# Antibody edits against a Neptuniibacter c-type cytochrome

The target is a c-type cytochrome from an unclassified Neptuniibacter, possibly one domain of it: MKLKMKLPLLVLPLLLGEAVYADSQATYQQKCMACHDNGVAGAPKMTDRGAWTARLAERGIEGLYTSALKGRKAMPPKGACFDCSDEQIKRVVDFMVKGN

Starting Fv, numbered sequentially along each chain: VH: DVQLQESGPSLVKPSQTLSLTCSVTGDSLTNGAWSWIRKFPGNRLEYMGYVLLAGIAYYNPSLKSRISITRDTSKNQYYLDLNSVTTEDTATYYCANEPLDYWGQGTLVTVSA VL: DIVLTQSPATLSVTPGNSVSLSCRASQSVEKDLHWYQQKSHESPRLLIKFISELESGIPSRFSGSGSGTDFTLSINSVETEDFGMYFCQQDNQWPTTFGGGTKLEIK

All structures here are computer models, and every binding effect is predicted from their interfaces rather than measured.

## CDR-H2 and CDR-H1

The first candidate is heavy-chain Y50R. The starting design, our initial baseline, has no reliable pose, so the tyrosine's contacts are unknown. There is reason to expect that Y50R leaves binding about the same. The placement stays uncertain, and the tyrosine stays.

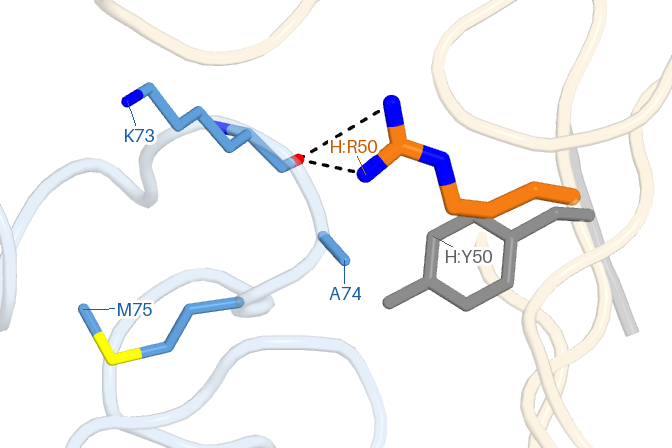
Heavy-chain Y50R near target K73, A74 and M75, with the old binder laid onto the new pose (old side chain gray, new orange, target blue). These views use one predicted model apiece and draw its polar contacts as dashes; the text follows the consensus of the predictions, so the two can differ.

Next is heavy-chain A33V, where the alanine likewise has no assignable partners. According to the prediction, this variant binds worse than the baseline. It also lacks a dependable pose, so contacts cannot explain the drop.

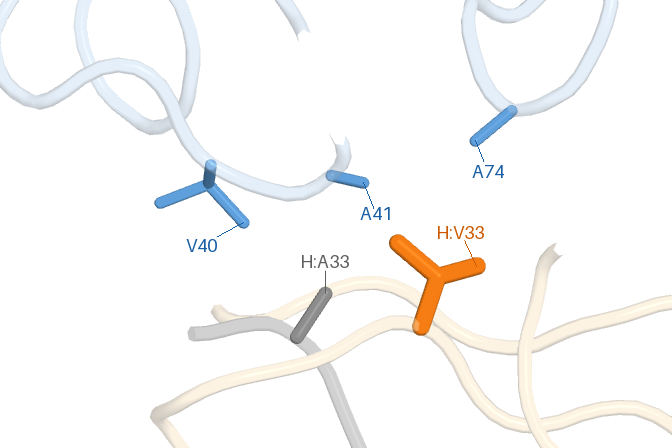
Heavy-chain A33V with target V40, A41 and A74.

## CDR-L1

Light-chain E30Y replaces a glutamate whose contacts are also unknown. Against the baseline, predicted binding is far stronger. The complex now has a credible pose, with the tyrosine lying against target helix residues E58 and R59. A ring can cover the aliphatic stems of both, whereas glutamate may have been repelled by E58. This becomes the baseline.

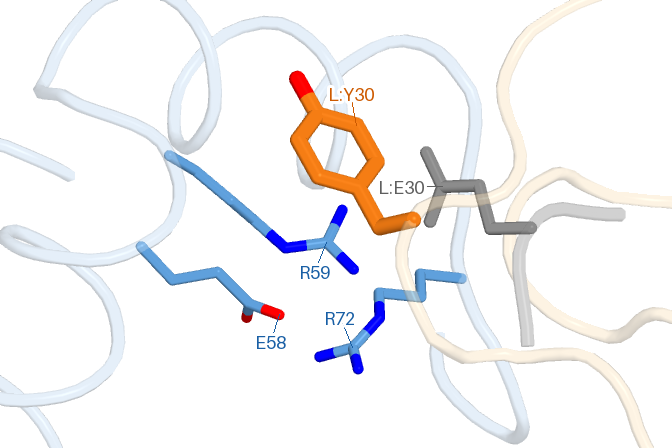
Light-chain E30Y with target E58, R59 and R72.

Light-chain Y30A trims that ring, which rests on target E58 and R59, to a methyl group. Relative to the baseline, it greatly weakens the modelled association, and the pose becomes uncertain again. Removing the original negative charge is apparently not enough: the ring's surface seems to matter. Y30 stays.

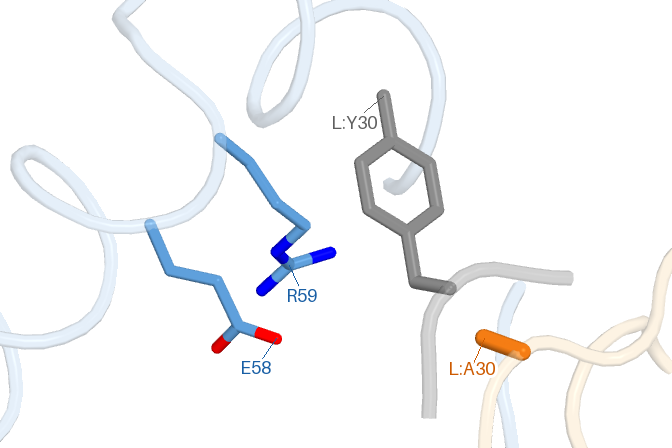
Light-chain Y30A with target E58 and R59.

## Back to CDR-H2

Heavy-chain A57R changes a residue with no consistent target contact. The predicted interaction benefits. The arginine makes no lasting contact either, but light-chain W94 gains a backbone-to-backbone hydrogen bond with target K70. Any effect is probably indirect, and the contacts do not reveal how it arises. R57 joins the baseline.

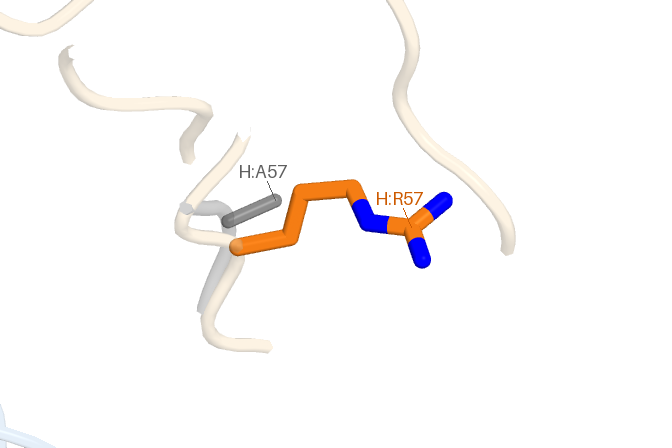
Heavy-chain A57R, with no target residue close enough to draw.

Next door, heavy-chain Y58K replaces a ring that sits against target P76 and P77. We can expect weaker binding from this edit. The lysine reaches only P77. Heavy-chain Y50 also loses P76, while light-chain W94 loses P77 and its bond to K70. A flexible, charged side chain is probably a poorer partner for proline than an aromatic face, so Y58 is kept.

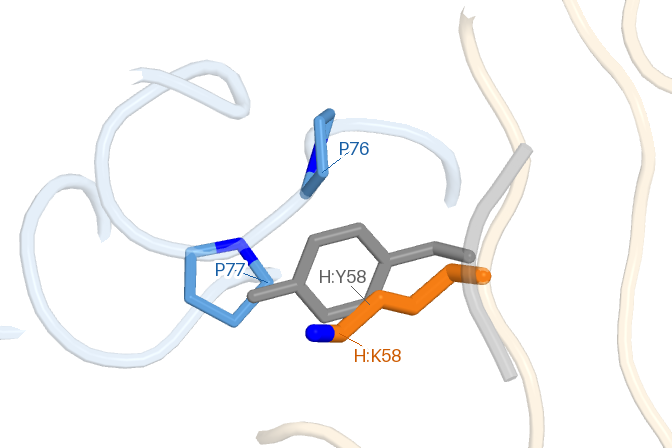
Heavy-chain Y58K with target P76 and P77.

## CDR-L3

Light-chain D91Q alters a residue that holds target K73 through packing, a salt bridge and a hydrogen bond between backbones. The prediction has this variant binding far worse than the baseline. Glutamine keeps the packing and backbone bond, but the salt bridge goes, as does the one from light-chain D32 to K73. That points to charge as the missing ingredient, though the extra length may also hurt.

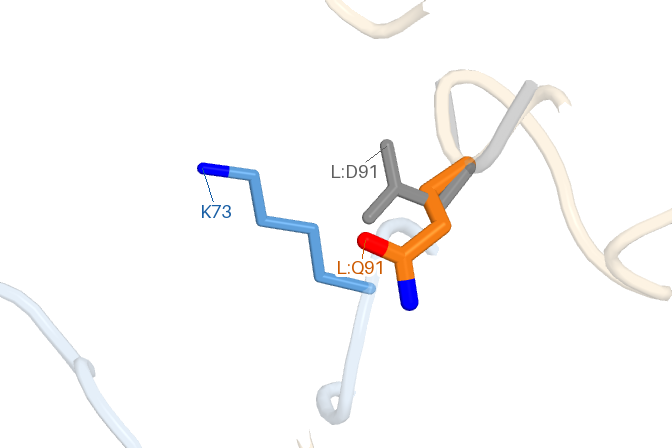
Light-chain D91Q with target K73.

Light-chain N92I replaces an asparagine that hydrogen-bonds to target R59. Versus the baseline, computed binding is much weaker. Isoleucine packs against target R59 and R72 but cannot form that side-chain bond. Light-chain D32 also loses its salt bridge to R59, and light-chain F50 comes off K73. A branched hydrophobe likely disrupts this polar network.

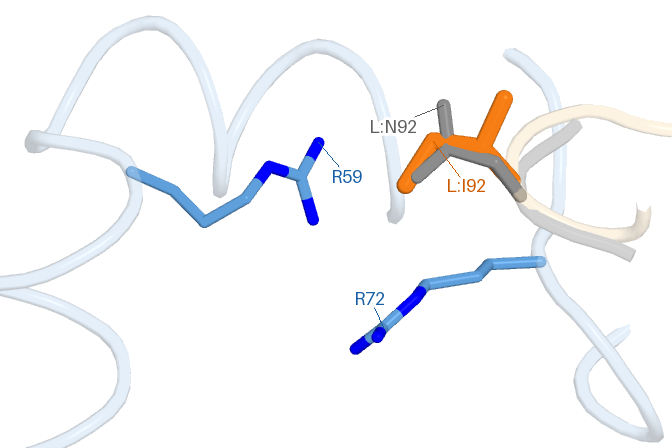
Light-chain N92I with target R59 and R72.

Light-chain D91A puts a small side chain in place of the aspartate paired with target K73. Relative to the baseline, the predicted association weakens sharply, and no reliable pose remains. Alanine removes both the charge and much of the packing surface, which may account for it.

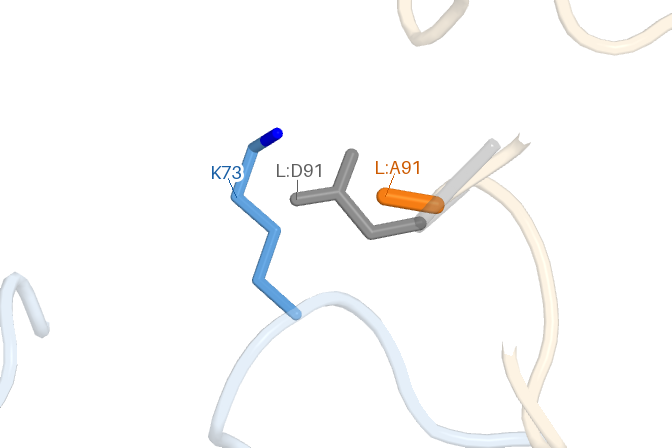
Light-chain D91A with target K73, the variant laid onto the earlier design's pose.

Light-chain D91G removes the side chain facing target K73 altogether. The modelled interaction suffers badly, again without a settled pose. Glycine may also loosen the loop, but the simplest explanation for all three replacements is the lost carboxylate. D91 stays.

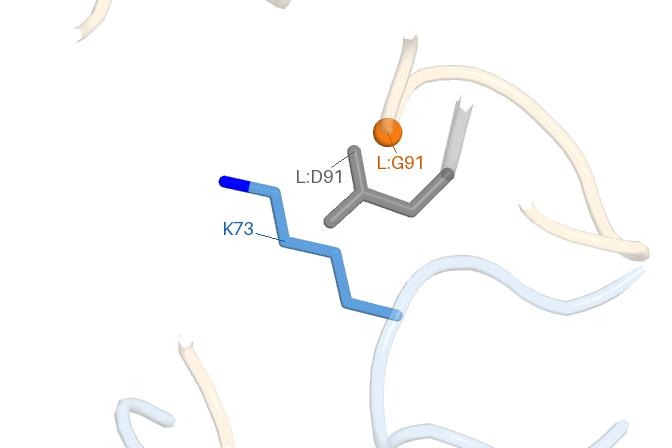
Light-chain D91G with target K73.

## CDR-H1 and CDR-L3

Heavy-chain G32I adds bulk where glycine only grazes target V40 and A41. Binding is expected to be neither stronger nor weaker. Isoleucine finds no stable partner, and heavy-chain L53 loses contact with target C35. This edge seems to tolerate some rearrangement, and the baseline is unchanged.

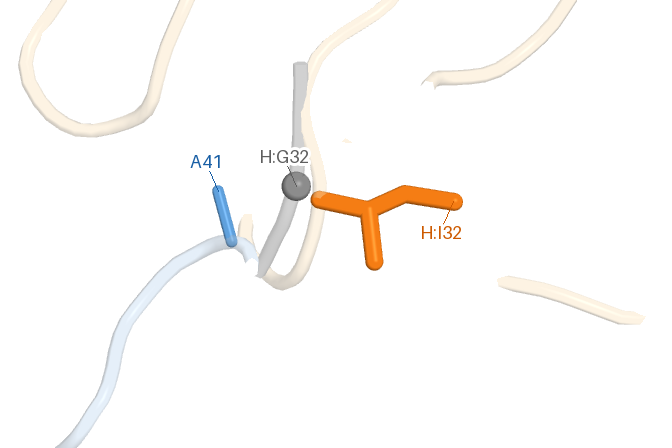
Heavy-chain G32I with target A41.

Light-chain W94S shrinks a tryptophan that packs against target G71 and P77 and makes backbone hydrogen bonds with K70 and G71. According to the prediction, the variant binds better than the baseline. Serine keeps only the bond and packing with G71, and heavy-chain Y58 loses target P76.

The shorter contact list does not explain the gain, although the indole may have crowded this loop. It does suggest that the K70 backbone bond that appeared with heavy-chain A57R is dispensable. S94 is carried forward.

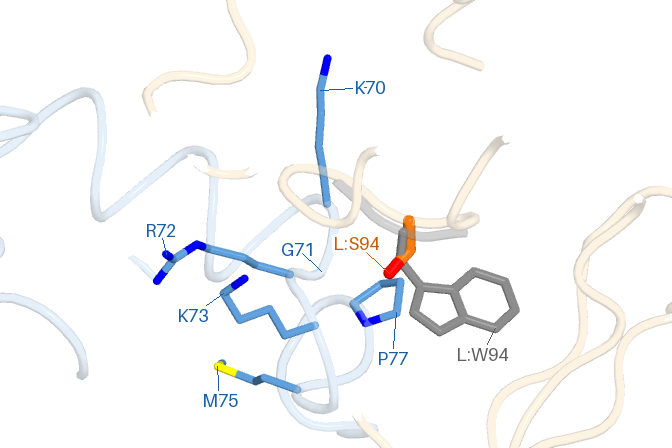
Light-chain W94S with target K70, G71, R72, K73, M75 and P77.

## CDR-L1 and CDR-H1

Light-chain D32L replaces an aspartate that forms salt bridges with target R59, R72 and K73. Against the baseline, predicted binding is far weaker, and the model no longer places the antibody reliably. Leucine is roughly similar in shape but uncharged, so it probably leaves this positive cluster without a central partner. D32 stays.

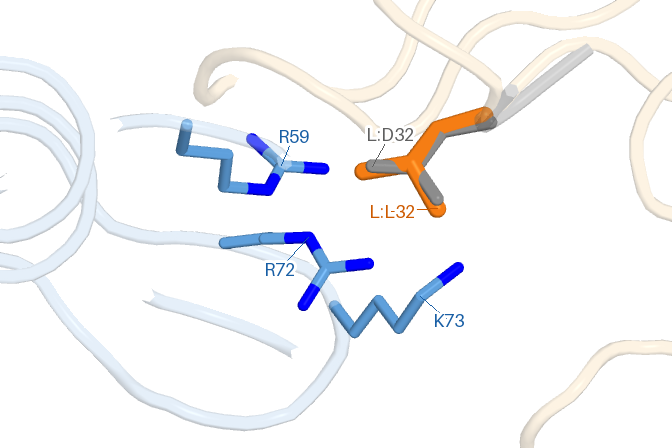
Light-chain D32L with target R59, R72 and K73, the variant laid onto the earlier design's pose.

Heavy-chain N31D adds a charge to a residue that just brushes target A41. Relative to the baseline, it hardly alters the computed association. A backbone-to-backbone hydrogen bond with A41 appears, but the carboxylate gains no salt bridge, which may be why little changes. The edit is not kept.

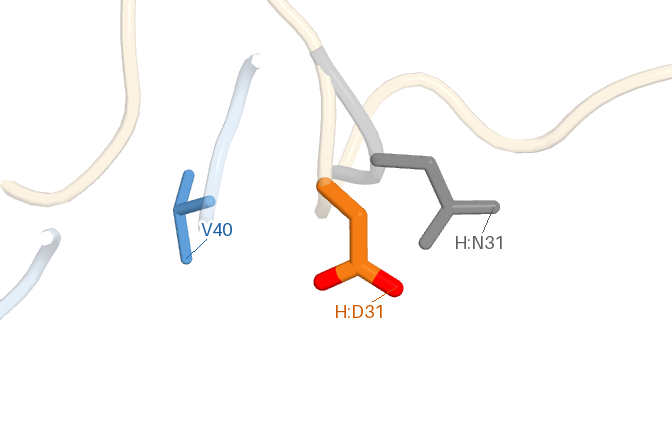
Heavy-chain N31D with target V40.

Light-chain H34M changes a histidine in marginal contact with target K73. The predicted interaction is essentially unaffected. Methionine makes no persistent contact, suggesting that the histidine contributes little directly. The baseline stands.

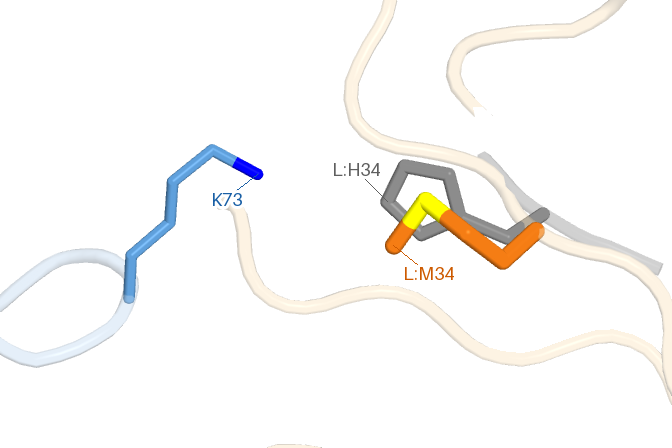
Light-chain H34M with target K73.

## CDR-H3

Heavy-chain E98N shortens and neutralizes a residue packed against target A74. There is reason to expect about the same binding. Asparagine only skims target K73 and A74. Unlike light-chain D32 and D91, this acid forms no salt bridge with the target, which probably makes it easier to replace. E98 remains.

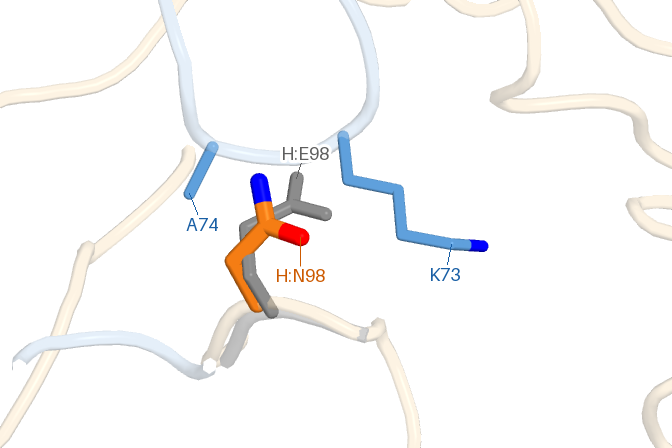
Heavy-chain E98N with target K73 and A74.

## The whole interface

The best design combines light-chain E30Y + heavy-chain A57R + light-chain W94S. It has a confidently modelled interface and is predicted to bind far better than the start.

Its sequence is: VH: DVQLQESGPSLVKPSQTLSLTCSVTGDSLTNGAWSWIRKFPGNRLEYMGYVLLAGIRYYNPSLKSRISITRDTSKNQYYLDLNSVTTEDTATYYCANEPLDYWGQGTLVTVSA VL: DIVLTQSPATLSVTPGNSVSLSCRASQSVYKDLHWYQQKSHESPRLLIKFISELESGIPSRFSGSGSGTDFTLSINSVETEDFGMYFCQQDNQSPTTFGGGTKLEIK

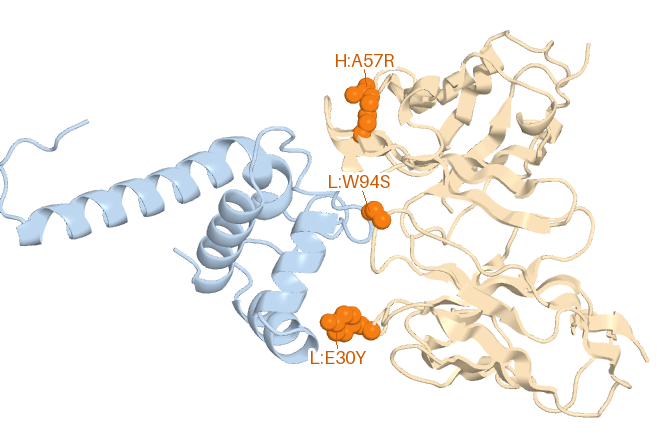
The final complex, with the target pale blue, the binder pale orange and side chains that differ from the start as orange spheres.

The predictions favor a binder that meets the target's basic cluster of R59, R72 and K73 with well-placed acids. Light-chain D32 bridges all three, D91 pairs with K73, and N92 adds a neutral hydrogen bond to R59.

Around that core, they favor aromatic rings: light-chain Y30 on target E58 and R59, and heavy-chain Y58 on target P77. They also prefer serine to tryptophan at light-chain 94, beside target G71, and arginine to alanine at heavy-chain 57, for reasons that remain unclear.

Other modelled contacts include heavy-chain Y50 packing against target A74 and hydrogen-bonding to its backbone, and heavy-chain L53 against target A34, C35 and V40. Light-chain F50 and Q93 rest on target K73 and K70, respectively. Their individual contributions are not established.

On these predictions, avoid neutralizing light-chain D32 or D91, putting a hydrophobe at light-chain 92, or stripping the rings from light-chain 30 and heavy-chain 58. The edits tried at heavy-chain 31, 32 and 98 and light-chain 34 make little computed difference.